Researcher: The site on this target, glycine cleavage system H protein from Spirochaetota, includes a residue with no side chain, the glycine that ends the chain.

The target sequence is: MGSLHFSRDHAWVRIEGSRAVVGISEFARSELGEVSYVELPPAGRRVARGEVVCSIDSLKSASDIYAPLSGTVAEANSRLAGEAGCALVNDDPQGEGWLFALDLEDPSELGELLDPEGYRRYLEEG

The starting antibody Fv is: VH: QVQLVQSGAEVKKPGASVKVSCKAFGYTFTDGYIHWVRQAPGQGLEWVGWIKPEDGKTRYAQKFQGRVTMTRDTSISTAYMELSRLRSDDTAVYYCARRESIMRPYFDSWGQGTMVTVSS VL: DIQMTQSPSSVSASVGDRVTIACQASQYVSVSLNWYQQRPGKAPQLLIYKASNLQSGVPSRFSGSGSGTDFTLTINSLQPEDFATYYCQQAFYRPNTFGGGTKLEIK

The predicted pose of the binder on its target:
Amino acid sequence: MGSLHFSRDHAWVRIEGSRAVVGISEFARSELGEVSYVELPPAGRRVARGEVVCSIDSLKSASDIYAPLSGTVAEANSRLAGEAGCALVNDDPQGEGWLFALDLEDPSELGELLDPEGYRRYLEEG
Amino acid sequence: QVQLVQSGAEVKKPGASVKVSCKAFGYTFTDGYIHWVRQAPGQGLEWVGWIKPEDGKTRYAQKFQGRVTMTRDTSISTAYMELSRLRSDDTAVYYCARRESIMRPYFDSWGQGTMVTVSS
Amino acid sequence: DIQMTQSPSSVSASVGDRVTIACQASQYVSVSLNWYQQRPGKAPQLLIYKASNLQSGVPSRFSGSGSGTDFTLTINSLQPEDFATYYCQQAFYRPNTFGGGTKLEIK
């Protein structure tokens, strides 16, 4: 069972070998409200940690999603493009609602992410 | 458009308390956070704390623990900051500022400021 | 708490000049660095969020850059209304902390 890591920008990361699967935390999803559109990054795009990768529109607002780790986009979640795609993000943001996967450039960056306990404390401090 | 309007200037003696208000316009008051930031004359910005209007939860800077109380009245879209046992070095302009959400960790709207002067 | 160091503490420049202001965090803060402008006698106003994103209504002569620990605010073609104090703020760790400010005086 691989535990999730979290960025302070509210992305989660699941490590699968040299690849990282990325989405938004349940807390971020709740704060955004109902997601209505996700603009996903193209495969092959190189991103630096902290760079805007994609965006999410919700009923409340639009939000940028920042790369939690440096790497190259390996794929985006093609199921999000379908008619019911945003339901995956709304109902299961930390699972089936994943956004994109990165081939990691620098695995040592993982040390800057929070484990679930650290993320919980971060949220409580506001 | 978002607007935060604060109560007027206050002159207080040491040992007294002051309560500053911050009325919100142009957005749903229960969304996001209201932060309080002060600025002593000629000095920089100092964070005091925040209140989440939705549930009334607060967090205060350690320096102010025990002397500050932040409250809100959602029926009139107003946040309050009360600072007790005032000292002369509490003389400052007190600002309220909005953070729209935890996802947007910046203050995108500021009140005009409330000057609090503490002198004997 | 994360220490934010701004330099210079003050700068004088002429209208039309290019001015840069530096902000350094005591440890890694990703791109979670905001810039505020405070004109004399006024409340601060958000200029730039997340290191490089201009807030709505901010003129394009303002720009921000940096990541990690070192950040800059640049004003291209300085205008008279840019006379103000500029503050950086890190928003990566709690509590969020401000820099000490840089006062921009226009000759």
């Amino acid at each position: 069972m691989g535990s999730l890591h979290f960025s302070r920008d509210h992305a989660w990361v699941r490590i699968e070998g040299s690849r990282a699967v990325v989405g938004i935390s349940e807390f971020a999803r709740s704060e955004l409200g109902e997601v209505s559109y996700v603009e996903l990054p193209p495969a092959g795009r190189r991103v630096a940690r902290g760079e805007v990768v994609c965006s999410i529109d919700s009923l409340k607002s639009a939000s940028d999603i920042y790369a939690p780790l440096s790497g190259t986009v390996a794929e985006a979640n093609s199921r999000l493009a379908g008619e019911a795609g945003c339901a995956l993000v709304n109902d299961d943001p930390q699972g089936e609602g994943w956004l994109f996967a990165l081939d990691l450039e620098d695995p040592s960056e993982l040390g800057e992410l929070l484990d679930p306990e650290g993320y919980r404390r971060y949220l409580e401090e506001g | 458009q978002v607007q935060l309007v604060q109560s007027g200037a206050e002159v207080k003696k040491p040992g007294a308390s002051v309560k500053v208000s911050c009325k919100a316009f142009g957005y749903t008051f229960t969304d996001g956070y209201i932060h309080w930031v002060r600025q002593a004359p000629g000095q920089g910005l100092e964070w005091v704390g925040w209140i989440k209007p939705e549930d009334g939860k607060t967090r205060y800077a350690q320096k102010f623990q025990g002397r500050v109380t932040m409250t809100r009245d959602t029926s009139i879209s107003t946040a309050y900051m009360e600072l007790s046992r005032l000292r002369s070095d509490d003389t400052a302009v007190y600002y309220c500022a909005r953070r729209e959400s935890i996802m947007r960790p910046y203050f995108d709207s500021w009140g005009q400021g409330t000057m609090v002067t503490v002198s004997s | 708490d994360i220490q934010m160091t701004q330099s210079p503490s003050s700068v004088s420049a002429s209208v039309g000049d290019r001015v840069t202001i530096a902000c350094q965090a005591s440890q890694y803060v990703s791109v979670s660095l905001n810039w505020y402008q405070q004109r004399p006698g006024k409340a601060p106003q958000l200029l730039i969020y997340k290191a490089s994103n201009l807030q709505s209504g901010v003129p394009s002569r303002f720009s921000g850059s940096g990541s990690g620990t070192d950040f800059t605010l640049t004003i291209n073609s300085l205008q008279p209304e840019d006379f103000a104090t500029y503050y950086c703020q890190q928003a990566f760790y709690r509590p969020n902390t401000f820099g000490g400010g840089t006062k921009l005086e226009i000759k």

How do they meet?

Modeller: Structures and binding changes alike are computed, not measured, and reflect how a prediction model judges each variant's interface. Numbering runs sequentially along each chain. That glycine, target Gly126, is surrounded by heavy Trp50, Arg99 and Ile102 and light Arg94. Elsewhere, light Lys50 forms a salt bridge with target Asp9.

Researcher: Is the first step, light p.Arg94Ala, a favourable change for binding?

Modeller: It is predicted to be neutral. In CDR-L3, the arginine lies against target Tyr122, Glu125 and Gly126, hydrogen bonding to the tyrosine and the glycine backbone. Alanine only grazes Glu125. New contacts, including a hydrogen bond from heavy Tyr33 to target Glu31, may compensate. The starting Fv remains the working design.

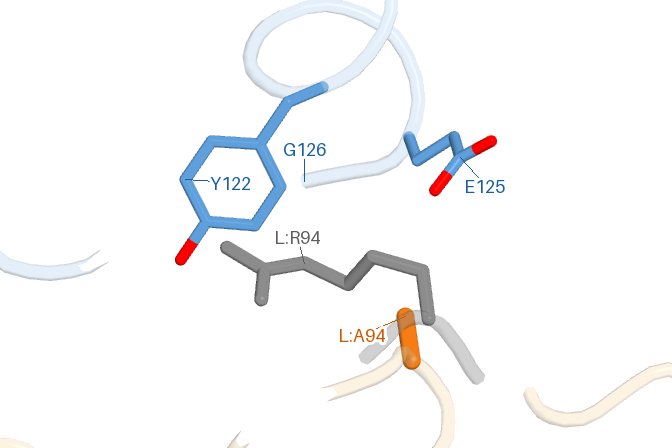
Light p.Arg94Ala is shown with the old side chain gray, the new one orange, and target Tyr122, Glu125 and Gly126 blue. The close-ups each come from a single predicted structure, whose polar contacts are dashed; a bond that most other predictions lack is treated as absent in the text.

Researcher: Does light p.Val31Ile/p.Phe92Gln hurt binding?

Modeller: No, predicted binding is essentially unchanged. Isoleucine in CDR-L1 rests on target Gly50 just as valine does. Glutamine in CDR-L3 gives up phenylalanine's packing against target Arg8 and its backbone hydrogen bonds to Arg8 and Tyr122. The contacts do not explain why this costs so little. Neither mutation is kept.

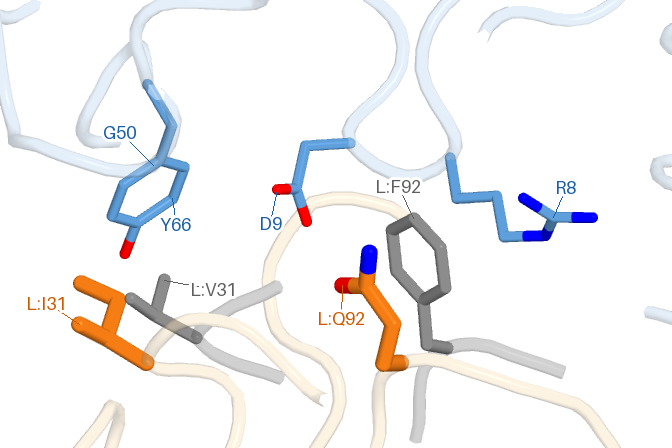
Light p.Val31Ile/p.Phe92Gln is shown with target Arg8, Asp9, Gly50 and Tyr66.

Researcher: After light p.Asn53Leu, does the binder attach better?

Modeller: No, it is modelled to attach about as before. This CDR-L2 asparagine only brushes target Tyr66, and leucine only brushes target Val52, so the extra hydrophobic surface seems to find little to cover. Asparagine stays.

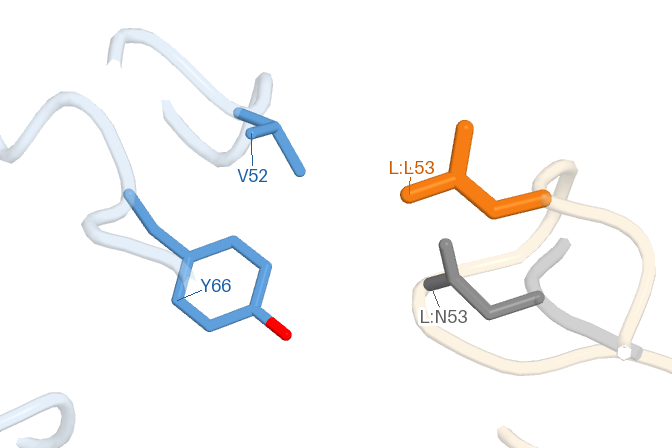
Light p.Asn53Leu is shown with target Val52 and Tyr66.

Researcher: Is heavy p.Trp50His/light p.Arg94Thr expected to increase affinity?

Modeller: No, no change is expected. Histidine in CDR-H2 keeps tryptophan's contact with target Gly126 and adds a hydrogen bond to the Glu125 backbone. Threonine replaces the arginine's broad contacts with a hydrogen bond to that same glutamate. The new polar bonds may offset the lost packing, and the working design is unchanged.

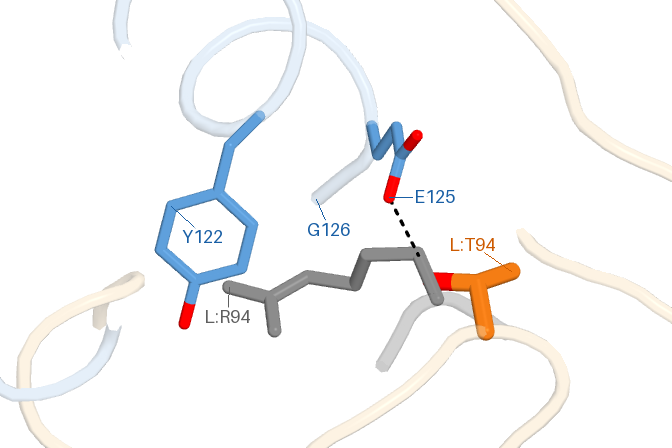
Light p.Arg94Thr is shown with target Tyr122, Glu125 and Gly126.

Researcher: Is the light p.Phe92Leu variant a stronger binder?

Modeller: No, it is predicted to bind about as well. Leucine still leans on target Arg8 and keeps the backbone hydrogen bond to Tyr122, though not the one to Arg8. As with glutamine, the aromatic ring looks dispensable, but with nothing gained, phenylalanine stays.

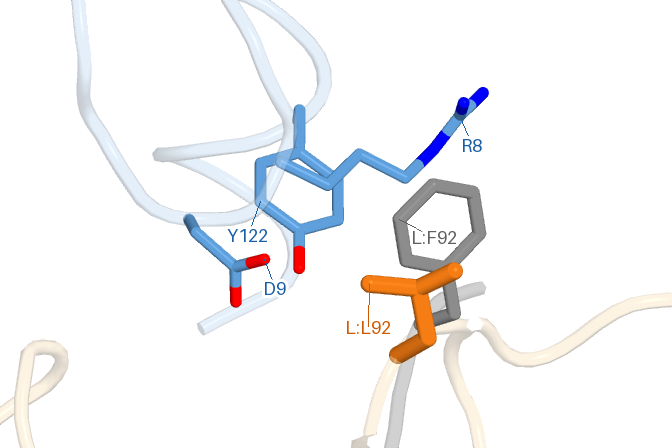
Light p.Phe92Leu is shown with target Arg8, Asp9 and Tyr122.

Researcher: Is heavy p.Ile102Thr/light p.Asn53Asp a favourable change?

Modeller: No, it is predicted to be very unfavourable, and the binder can no longer be placed reliably. Heavy Ile102 in CDR-H3 nestles against target His10, Phe27, Glu31 and Gly126, a partly aromatic patch that a smaller, polar threonine probably fills poorly. Aspartate also adds negative charge near an acidic target surface, where light Asn53 makes only faint contact. Either could be responsible, and both are dropped.

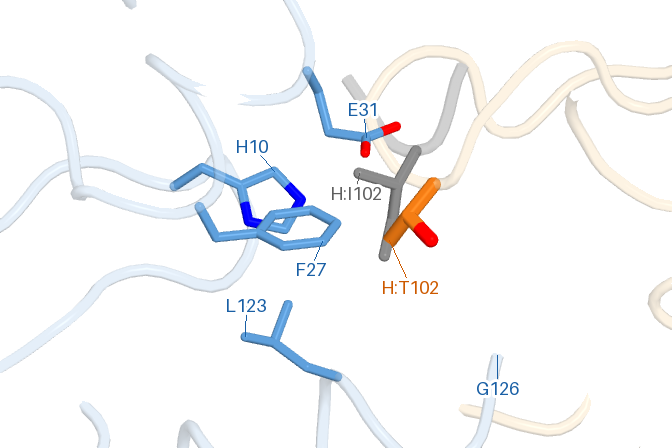
Heavy p.Ile102Thr is shown with target His10, Phe27, Glu31, Leu123 and Gly126.

Researcher: After light p.Tyr93His, does the binder attach better?

Modeller: Yes, it attaches better in the prediction. The CDR-L3 tyrosine lies against target Arg8, whereas histidine has no consistent contact, so the position's own contacts do not explain the gain. It may come from adjustments elsewhere: heavy Ile102 reaches target Ala28, heavy Met103 exchanges that alanine for target Ser63, and heavy Glu54 replaces heavy Asp31 in a salt bridge with target Lys60. The mutation joins the working design.

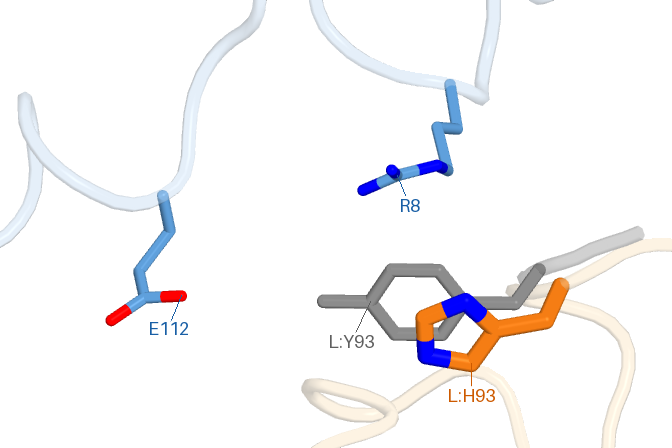
Light p.Tyr93His is shown with target Arg8 and Glu112.

Researcher: Does heavy p.Tyr33Ile hurt binding?

Modeller: No, computed binding hardly moves. In the working design, this CDR-H1 tyrosine hydrogen bonds to target Glu31. Isoleucine has no hydroxyl and makes no lasting contact, which suggests that the bond contributes little. Tyrosine is retained.

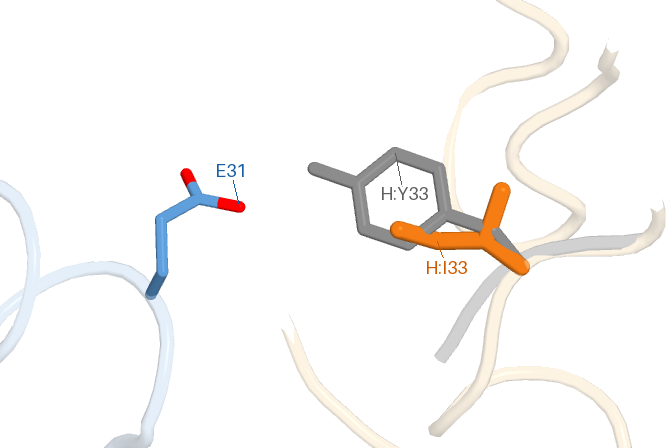
Heavy p.Tyr33Ile is shown with target Glu31.

Researcher: Is light p.Arg94Leu expected to increase affinity?

Modeller: No, a decrease is expected. The arginine's network with target Tyr122, Glu125 and Gly126 shrinks to a glancing touch on Gly126. Heavy Trp50 also loses target Gly126, heavy Arg59 the target Glu124 backbone, and heavy Met103 target His10. Since alanine and threonine are tolerated in earlier variants, losing arginine is probably not the whole cause. A bulkier nonpolar leucine may unsettle its neighbours where small residues do not. Arginine stays.

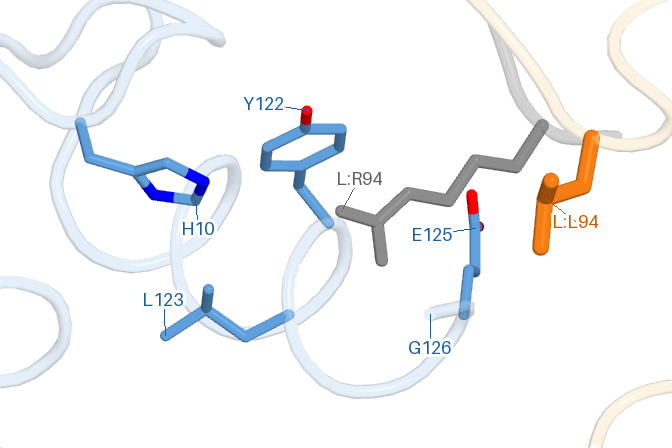
Light p.Arg94Leu is shown with target His10, Tyr122, Leu123, Glu125 and Gly126.

Researcher: Is the heavy p.Arg59Gln/light p.Val31Asp variant a stronger binder?

Modeller: No, it is predicted to be far weaker, with no dependable arrangement on the target. Heavy Arg59 in CDR-H2 hydrogen bonds to the backbone of target Glu124 and Glu125, while light Val31 sits against target Gly50. Glutamine removes a positive charge beside the acidic tail, and aspartate puts a negative one at a nonpolar contact. Both are plausible costs, but this step cannot separate them. Neither is carried forward.

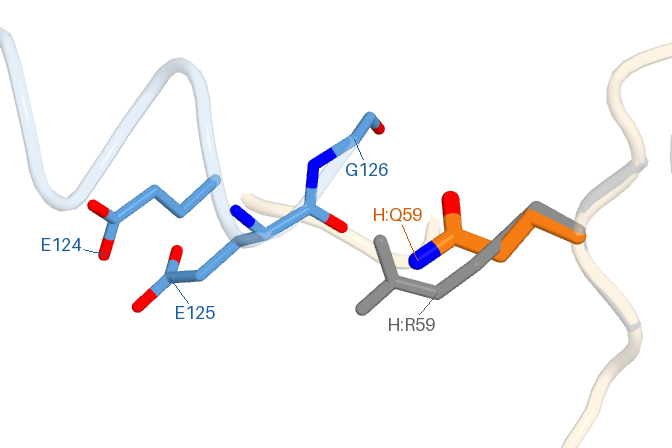
Heavy p.Arg59Gln is shown with target Glu124, Glu125 and Gly126, the variant laid onto the earlier design's pose.

Researcher: Is heavy p.Ser101Gly/light p.Asn53Arg a favourable change?

Modeller: Yes, the prediction is favourable. Where light Asn53 merely skims target Val52, the long, positive arginine forms a salt bridge with target Asp64, which neither leucine nor aspartate could offer. In CDR-H3, serine's faint contacts with target Ser61 and Ser63 give way to glycine's faint contact with Glu31. The binder also shifts, so heavy Trp50 and Arg99 gain hydrogen bonds to the backbone of the target's tail, while heavy Lys52 and Glu54 lose salt bridges. The new charge pair and glycine's flexibility may both contribute, and both mutations enter the working design.

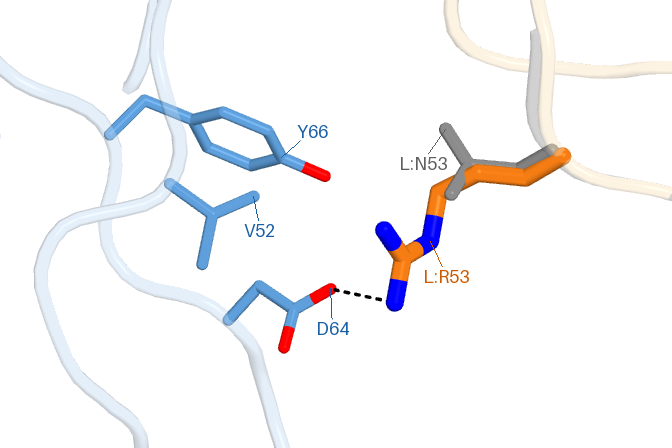
Light p.Asn53Arg is shown with target Val52, Asp64 and Tyr66, the old binder laid onto the new pose.

Researcher: Does light p.Tyr28Ser/p.Lys50Val hurt binding?

Modeller: Yes, it hurts predicted binding severely, leaving the binder's placement uncertain. Tyr28 in CDR-L1 lies along target Arg49 and hydrogen bonds to it. Lys50 in CDR-L2 pairs with target Asp9 and rests on Tyr66. Serine probably lacks the reach, and valine cannot form a salt bridge, though the share of each is unknown. Both are rejected.

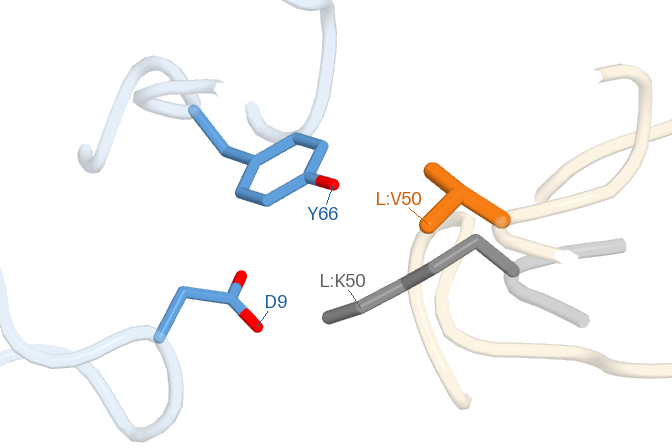
Light p.Lys50Val is shown with target Asp9 and Tyr66.

Researcher: After heavy p.Arg99Tyr/p.Arg104Tyr, does the binder attach better?

Modeller: No, modelled attachment is about as before. Within CDR-H3, Tyr99 preserves the hydrogen bond to the target Gly126 backbone, but Tyr104 loses those to target Ser61 and the Ala62 backbone. Heavy Ile102 also slips off target His10 and Phe27. New contacts, such as a bond from the heavy Met103 backbone to that histidine, may balance the losses. Both arginines remain.

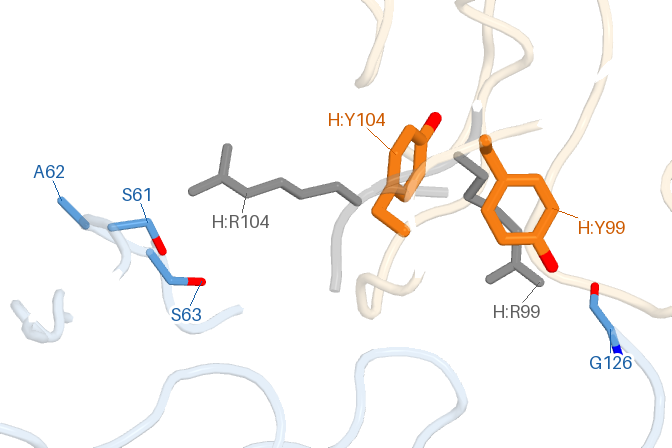
Heavy p.Arg99Tyr/p.Arg104Tyr is shown with target Ser61, Ala62, Ser63 and Gly126.

Researcher: Is light p.Val31Ala/p.Asn96Thr expected to increase affinity?

Modeller: Yes, an increase is expected. Light Val31 by now scarcely meets target Gly50, whereas alanine settles against target Tyr66. Light Ser30 gains a hydrogen bond to target Asp9, and light Tyr28 trades its bond to the target Arg49 side chain for bonds to the Arg49 and Gly50 backbone. A smaller residue may let CDR-L1 sit closer. Position 96 in CDR-L3 has no stable target contact before or after, but could act indirectly. Both mutations are kept.

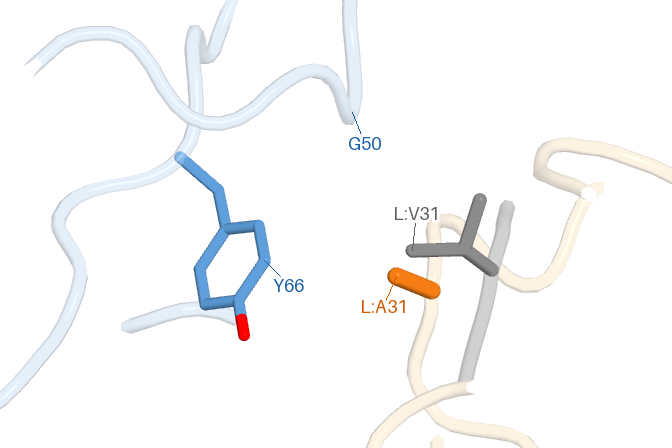
Light p.Val31Ala is shown with target Gly50 and Tyr66.

Researcher: Is the heavy p.Met103Asn/light p.His93Tyr variant a stronger binder?

Modeller: No, it is predicted to be much weaker. The CDR-H3 methionine spreads across target His10, Ala28 and Glu31, while the shorter, polar asparagine hardly reaches His10. Light Tyr93 regains its contact with target Arg8, but reverses an earlier favourable mutation. Lost hydrophobic packing is a likely cause, and the reversal may add to it. Neither is adopted.

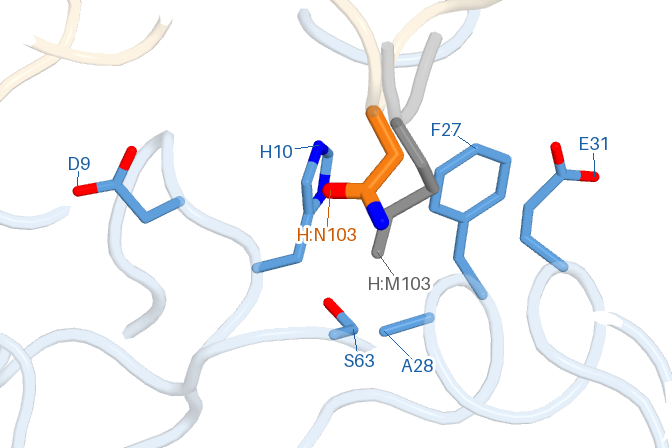
Heavy p.Met103Asn is shown with target Asp9, His10, Phe27, Ala28, Glu31 and Ser63.

Researcher: Which design comes out best overall?

Modeller: The working design carrying heavy p.Ser101Gly and light p.Val31Ala/p.Asn53Arg/p.Tyr93His/p.Asn96Thr. It is predicted to bind far better than the start, with a confidently modelled interface.

Its sequence is: VH: QVQLVQSGAEVKKPGASVKVSCKAFGYTFTDGYIHWVRQAPGQGLEWVGWIKPEDGKTRYAQKFQGRVTMTRDTSISTAYMELSRLRSDDTAVYYCARREGIMRPYFDSWGQGTMVTVSS VL: DIQMTQSPSSVSASVGDRVTIACQASQYVSASLNWYQQRPGKAPQLLIYKASRLQSGVPSRFSGSGSGTDFTLTINSLQPEDFATYYCQQAFHRPTTFGGGTKLEIK

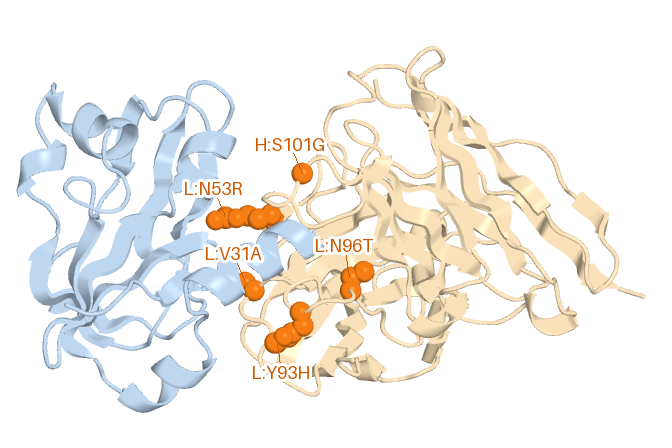
The whole final complex is shown with the target pale blue, the binder pale orange, and side chains that differ from the start as orange spheres.

Researcher: What does this target want from a binder?

Modeller: The predictions favour hydrophobic side chains at heavy 102 and 103, covering target His10, Phe27, Ala28 and Leu123. They also favour long, positive side chains facing acidic regions: light Lys50 at target Asp9, light Arg53 at target Asp64, and heavy Arg59 and light Arg94 along the tail, whose terminal Gly126 also meets heavy Trp50 and Arg99. In CDR-L1, the preferred combination has Tyr28 against target Arg49 and a small residue at 31 against target Tyr66. Histidine fares better than tyrosine at light 93, while light 92 and heavy 33, 99 and 104 tolerate the replacements tried.

The predictions argue against leucine at light 94, small polar residues at heavy 102 and 103, aspartate at light 31 or 53, and giving up heavy Arg59 or light Tyr28 and Lys50. Of these warnings, only the leucine rests on a single mutation. The rest come from pairs, so each residue's part is an inference.